# Nanobody design against a PF03479 domain protein from Bacteriovoracales

Target sequence: MEYMNDGQNYIVRIDKDENLFEKLIEFAKKENLTSGHISGIGALKDVELGFYHLDKLEYHKKKFTDDYELLGLEGNLSHMDGEPFFHIHATLGDSEFKAFGGHVFDATVAVTCEVNFRVFDELVERKLNSCIGLKHLELRRI

Starting nanobody (the binder), numbered sequentially along the chain: QVQLQESGGGLVQPGGSLRLSCAASGTKLSINYVGWYRQAPGKERELVASIDYEGFPDYAESVEGRFTISRDNVKNTLYLQMNSLKPEDTAMYYCRDKWTGSWGQGTQVTVSS

Computed backbone of the complex, before any changes:
């Protein structure tokens, strides 16, 4: 993994066979990042996706062992219990150019993953929300 | 630095129970993707049970209904409750944090009459 910045914006390259979340967490800790927006393109393998069924408070999860085009990675960085927390969804393309996606639980970089990160200069936290069964952004109401 | 320490292994008769513990430092289990793996002699390590970073458990088919994964976020400890143990559950059991790539040293579970 290598990266550079211009103050509030980062360009990050995550390399072949590196774990997406391991490297993003390493990046957030090394740079003492508060919060922000993440987006990216590349190729992923061994992707675990989920679809949330709110009526059951459950994910339907599936592992995808092939290589896929990462057509879009979208998410944010926040903090929970004083640690970085990435919430990421992805759109993937297969070798037949069909698109699919979901909530990302895990992924490995298949070729390269090129990430944009824009800093939000406030610490944004999450807490478990029992009504939805998920770690929910804690935002202040003004 | 992430450190994982397993305990609670031992010798038990078929049909018995054990509870494994994994104490963590340098990371928070509440926000990570963590799990239990096992390795029998001459075999590859296999996933037994995991909890994802949203807190949802998954189990290998061979242990579903017999094993329960849980965590205590205050103690920062991962547990594996193993019930109705069989000789085929005999293995070295490892705690892992998927995203830090960290492994514990393992705890031996032996199920024999």

Nothing was tested in the lab; all structures and effects on binding are a model's predictions.

Step 1. Mutating tyrosine 33 to lysine in the binder's CDR1 was strongly disfavored by the calculation. The tyrosine had hydrogen-bonded to target Glu48 and rested against Glu48, Phe105 and Asp106. Lysine formed salt bridges with both acidic residues but gave up the ring's packing, and binder Tyr53 lost hydrogen bonds to the backbone of target Val104 and Lys135. Opposite charge apparently could not replace what the tyrosine supplied. The starting design remained the parent sequence.

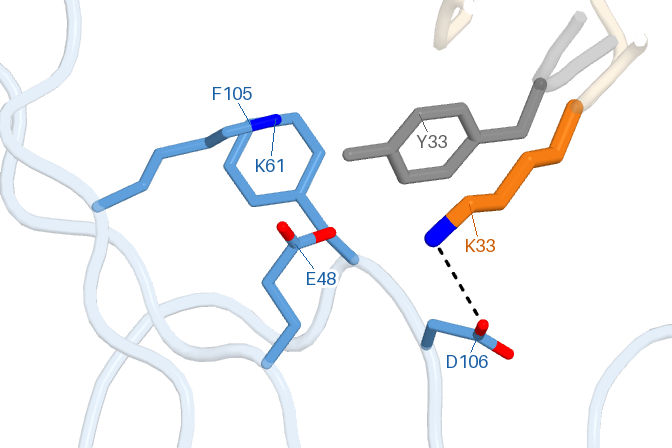
Tyrosine 33 to lysine, with the old side chain in gray, the new one in orange, and target Glu48, Lys61, Phe105 and Asp106 in blue. In every panel, a dashed line is a polar contact in that particular model; the text goes by what most predictions agree on, which may be fewer bonds.

Step 2. Threonine 100 to serine, in CDR3, scored above the parent sequence. Both side chains only grazed Glu22 on a target helix, and the one change noted elsewhere was that binder Tyr33 lost contact with target Phe105. The contacts did not explain why removing a methyl group helped. This variant became the parent sequence.

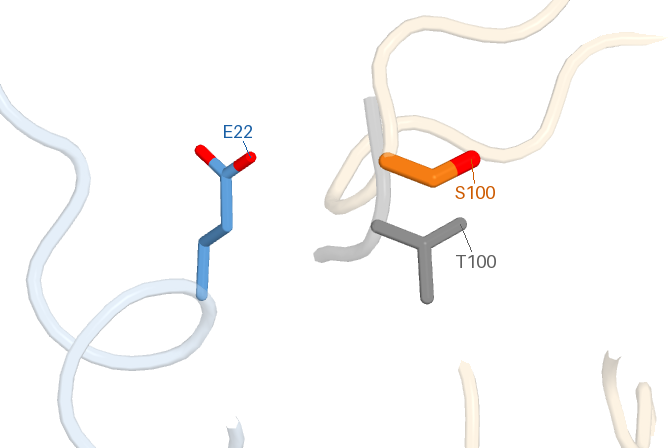
Threonine 100 to serine, beside target Glu22.

Step 3. Glutamate 54 to tyrosine in CDR2, together with serine 100 to tyrosine, was predicted to be very harmful. Glu54 had lain against target His103 and Phe105 and hydrogen-bonded to the histidine. The tyrosine lost that bond and instead met target Tyr59, Phe105 and Leu134, while binder Tyr53 lost its hydrogen bond to the backbone of target Val104. The new Tyr100 hardly reached target Glu22, so its extra bulk added no useful contact. The cost could not be divided between the mutations, and neither was kept.

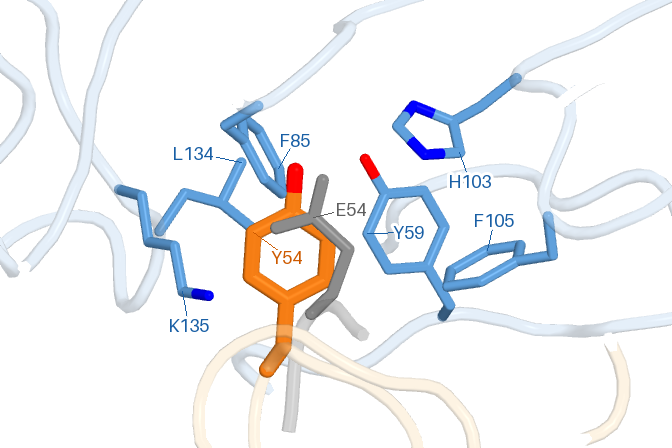
Glutamate 54 to tyrosine, among target Tyr59, Phe85, His103, Phe105, Leu134 and Lys135.

Step 4. Changing lysine 28 to threonine in CDR1 was computed to be roughly neutral. The shorter side chain still touched target Glu83 but lacked the lysine's hydrogen bond to the backbone of target Asp81. Elsewhere, binder Lys98 gained a salt bridge to target Glu48. Either the lost bond mattered little or such gains offset it. The parent sequence kept its lysine.

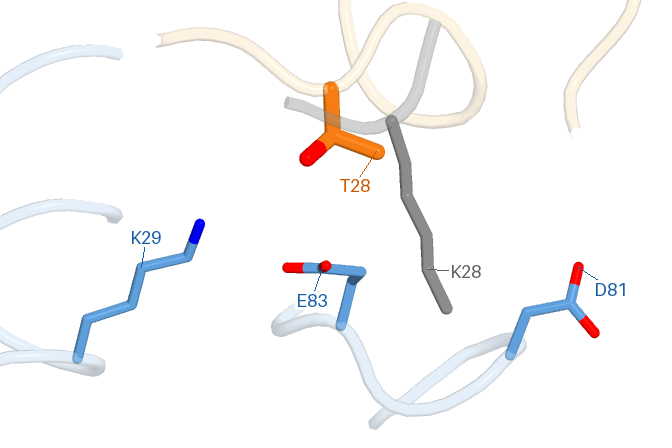
Lysine 28 to threonine, near target Lys29, Asp81 and Glu83.

Step 5. A variant combining serine 30 to arginine with tyrosine 33 to isoleucine, both in CDR1, was predicted to bind much more weakly. Arg30 leaned on target Asp81, which the serine had only brushed, but formed no salt bridge. Ile33 kept contact with target Asp106 and lost both the packing and the hydrogen bond with Glu48. Binder Tyr53 also lost its hydrogen bonds to target His103 and Val104. The result resembled step 1, although the arginine may have shared the blame, and both mutations were dropped.

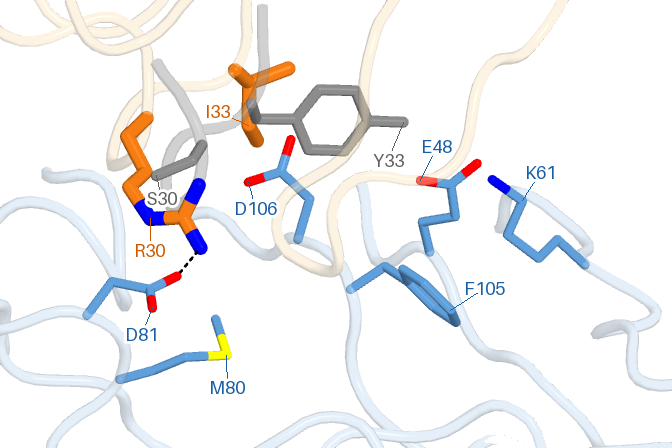
Tyrosine 33 to isoleucine and serine 30 to arginine, with target Glu48, Lys61, Met80, Asp81, Phe105 and Asp106.

Step 6. With tyrosine 53 to glutamate in CDR2, the design scored below the parent sequence. The tyrosine had sat among target Phe21, Phe85 and Phe105, hydrogen-bonding to His103 and the backbone of Val104 and Lys135. Glutamate preserved much of this but lost Phe21 and the Val104 bond. A charged carboxylate was probably a poorer match than an aromatic ring for a site lined with phenylalanines. Tyr53 stayed.

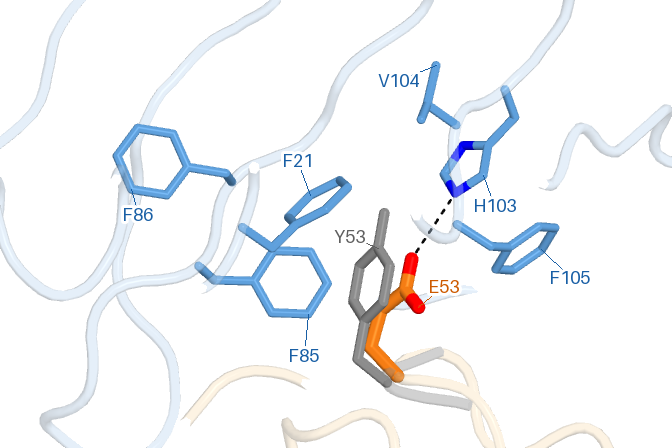
Tyrosine 53 to glutamate, surrounded by target Phe21, Phe85, Phe86, His103, Val104 and Phe105.

Step 7. Asparagine 32 to arginine in CDR1, paired with tryptophan 99 to tyrosine in CDR3, was strongly favored by the calculation. Asn32 had made no lasting contact, whereas the longer, positively charged arginine formed a salt bridge with target Glu22. Trp99 had rested on target Phe21 and Ile25 and hydrogen-bonded to Asp106. Tyr99 lay against target Asn19, Phe21, Glu22 and Asp106 and hydrogen-bonded to the backbone of Phe105. Binder Ile31 gained contacts with target Ile25 and Pro84, perhaps using room vacated by the larger tryptophan. The gain could not be assigned to either mutation alone, and both were carried into the new parent sequence.

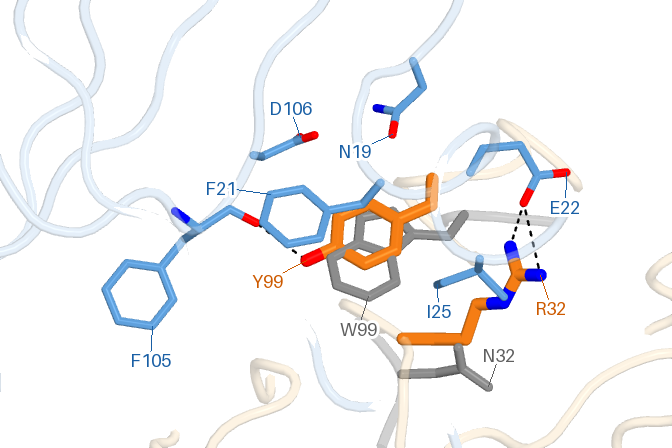
Tryptophan 99 to tyrosine and asparagine 32 to arginine, with target Asn19, Phe21, Glu22, Ile25, Phe105 and Asp106.

Step 8. Serine 100 to threonine, the reverse of step 2, was computed to be unfavorable. Threonine made fuller contact with target Glu22 than serine had, but binder Ile31 lost target Pro84 and binder Tyr33 lost target Asp106. Serine had now scored above threonine in both backgrounds, though the contacts offered no common reason. Ser100 was retained.

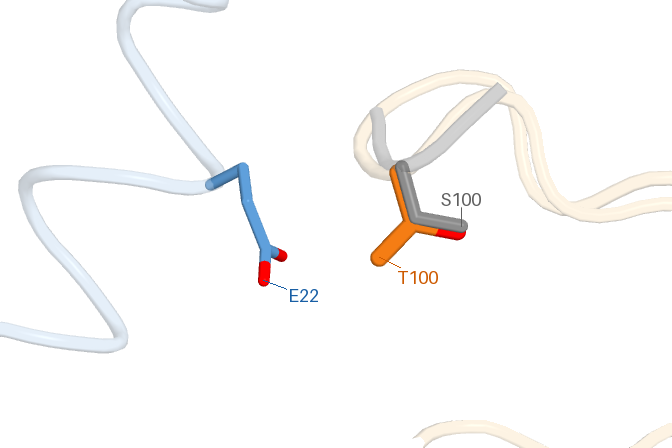
Serine 100 to threonine, next to target Glu22.

Step 9. On its own, glutamate 54 to threonine scored far below the parent sequence. In that parent, the glutamate lay against target Phe85 and Phe105; the threonine touched Tyr59 and Phe105 instead. Binder Ile31 lost target Ile25 and Pro84, and binder Tyr53 lost target Phe21. Since neither this short side chain nor the ring in step 3 had served, glutamate's length and flexibility may have helped to seat the neighboring loops. The parent sequence was unchanged.

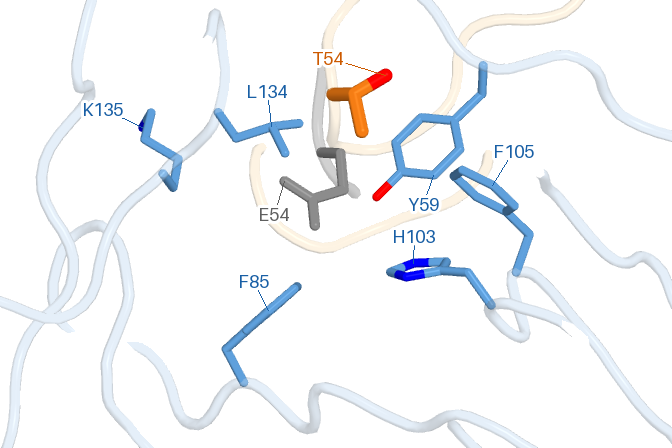
Glutamate 54 to threonine, with target Tyr59, Phe85, His103, Phe105, Leu134 and Lys135.

Step 10. Tyrosine 33 to tryptophan plus aspartate 58 to serine in CDR2 was computed to be highly unfavorable. The model could not place this variant reliably on the target, so its contacts were unknown. The mutations removed the hydroxyl that had bonded to target Glu48 and the charge that had paired with target Lys61. Either loss, or the bulk of tryptophan, could have been responsible, and the pair was discarded.

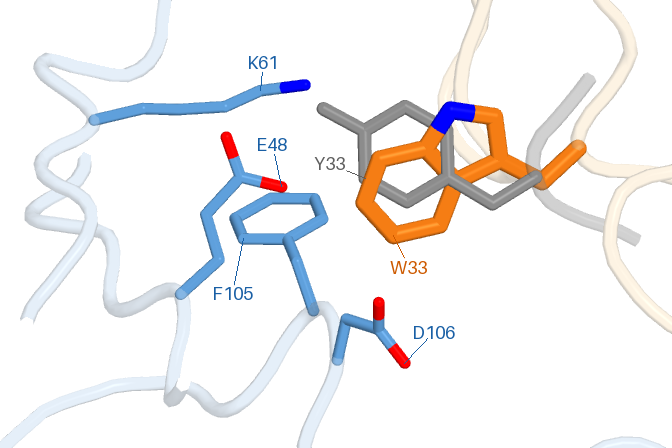
Tyrosine 33 to tryptophan, with target Glu48, Lys61, Phe105 and Asp106.

Step 11. The calculation heavily disfavored tyrosine 33 to histidine combined with phenylalanine 56 to lysine in CDR2. Again no dependable binding arrangement emerged. Phe56 had nestled against target Tyr52, Glu58, Tyr59 and Leu134, a largely aromatic and nonpolar patch that would be expected to suit a ring better than a charged chain. Histidine, being shorter than tyrosine, may not have reached target Glu48. Their separate effects were unknown, and neither was adopted.

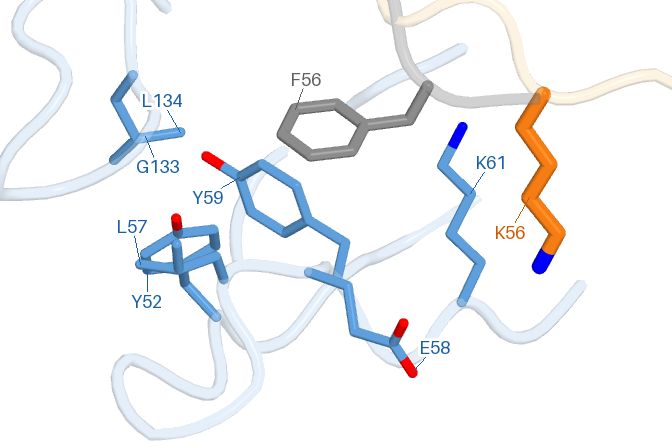
Phenylalanine 56 to lysine, with target Tyr52, Leu57, Glu58, Tyr59, Lys61, Gly133 and Leu134.

Step 12. Mutating both tyrosine 33 to asparagine and tyrosine 99 to asparagine gave a design predicted to bind far more weakly. Its position on the target was uncertain. Both tyrosines had combined broad packing with a hydrogen bond, to target Glu48 and the Phe105 backbone respectively. Asparagine can form hydrogen bonds, but it probably lacked the reach and surface to stand in for the rings. Both tyrosines stayed.

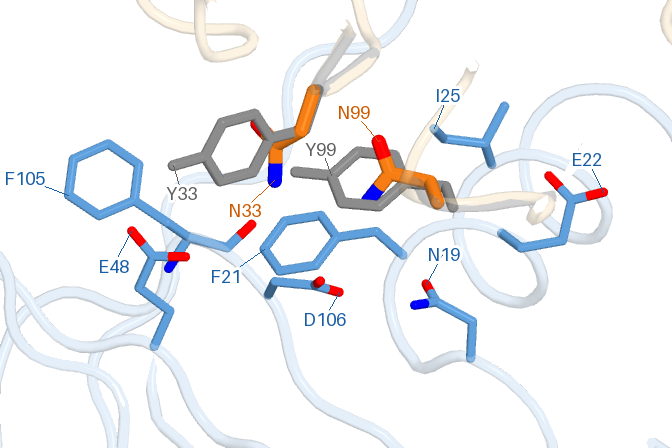
Tyrosine 99 to asparagine and tyrosine 33 to asparagine, overlaid on the parent's pose, with target Asn19, Phe21, Glu22, Ile25, Glu48, Phe105 and Asp106.

Step 13. Tyrosine 33 to phenylalanine, which removed only a hydroxyl group, was predicted to be very harmful. The ring still lay against target Glu48, Phe105 and Asp106, but the hydrogen bond to Glu48 was gone. Nearby, binder Arg32 lost its salt bridge to target Glu22, and binder Ile31 lost target Ile25 and Pro84. This single mutation indicated that a ring alone was insufficient, and suggested that the hydroxyl helped hold CDR1 in place. It was not carried forward.

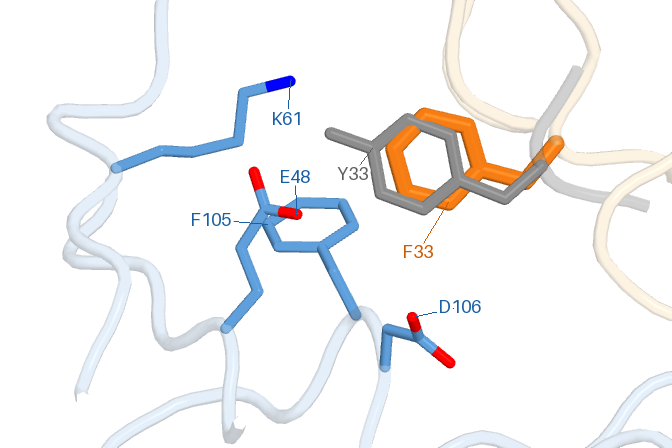
Tyrosine 33 to phenylalanine, against target Glu48, Lys61, Phe105 and Asp106.

Step 14. Tyrosine 53 to proline, made along with tyrosine 99 to tryptophan, scored below the parent sequence. Proline touched only target Phe105, giving up the tyrosine's contacts with Phe21 and Phe85 and its hydrogen bonds to His103 and the backbone of Phe86 and Val104. Trp99 kept the bond to the target Phe105 backbone but traded Glu22 and Asp106 for Ile25. Binder Ile31 lost target Ile25 and Pro84, consistent with competition for that space. Either mutation could have contributed, and the parent sequence stood.

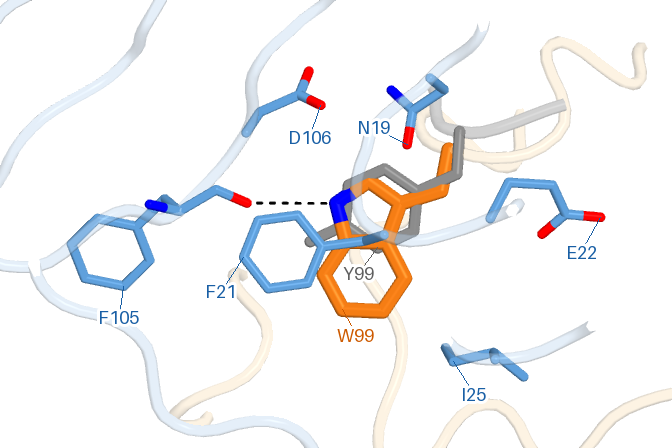
Tyrosine 99 to tryptophan, with target Asn19, Phe21, Glu22, Ile25, Phe105 and Asp106.

Step 15. Tyrosine 33 to arginine with tyrosine 99 to phenylalanine was strongly disfavored by the calculation. The model found no trustworthy placement for the variant. Arginine put a positive charge in place of the ring, as lysine had in step 1, and phenylalanine removed the hydroxyl at position 99. Because every variant lacking Tyr33 had scored far below its parent, this result said little about Phe99 itself. Neither mutation was kept.

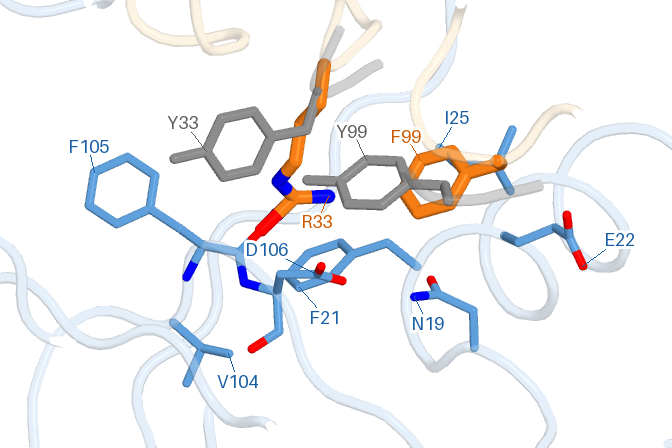
Tyrosine 99 to phenylalanine and tyrosine 33 to arginine, with target Asn19, Phe21, Glu22, Ile25, Val104, Phe105 and Asp106.

The best design was the one from step 7, carrying asparagine 32 to arginine, tryptophan 99 to tyrosine and threonine 100 to serine. It scored far above the starting design, and its interface was modelled with confidence.

Final sequence: QVQLQESGGGLVQPGGSLRLSCAASGTKLSIRYVGWYRQAPGKERELVASIDYEGFPDYAESVEGRFTISRDNVKNTLYLQMNSLKPEDTAMYYCRDKYSGSWGQGTQVTVSS

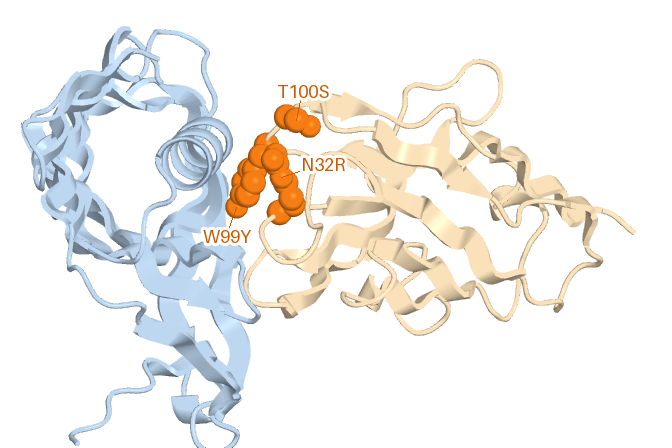
The final complex, with the target in pale blue, the binder in pale orange and the side chains that differ from the start as orange spheres.

Against this target, the predictions favored tyrosines that both packed and hydrogen-bonded around target Phe105. Binder position 33 needed the ring and the hydroxyl that bonded to target Glu48. Position 53 favored tyrosine among target Phe21, Phe85 and Phe105, with glutamate beside it at 54. Arg32 and Tyr99 were favored as a pair at the target helix bearing Phe21 and Glu22, and serine was preferred to threonine at 100. Binder Ile31 and Phe56 supplied further nonpolar contact, and Asp52 and Asp58 paired with target Lys61, although none was tested alone. Position 28 tolerated threonine. The changes to avoid, by these predictions, were replacing Tyr33 even with phenylalanine, shortening Glu54 to threonine, and trading the rings at 33 or 53 for charged side chains.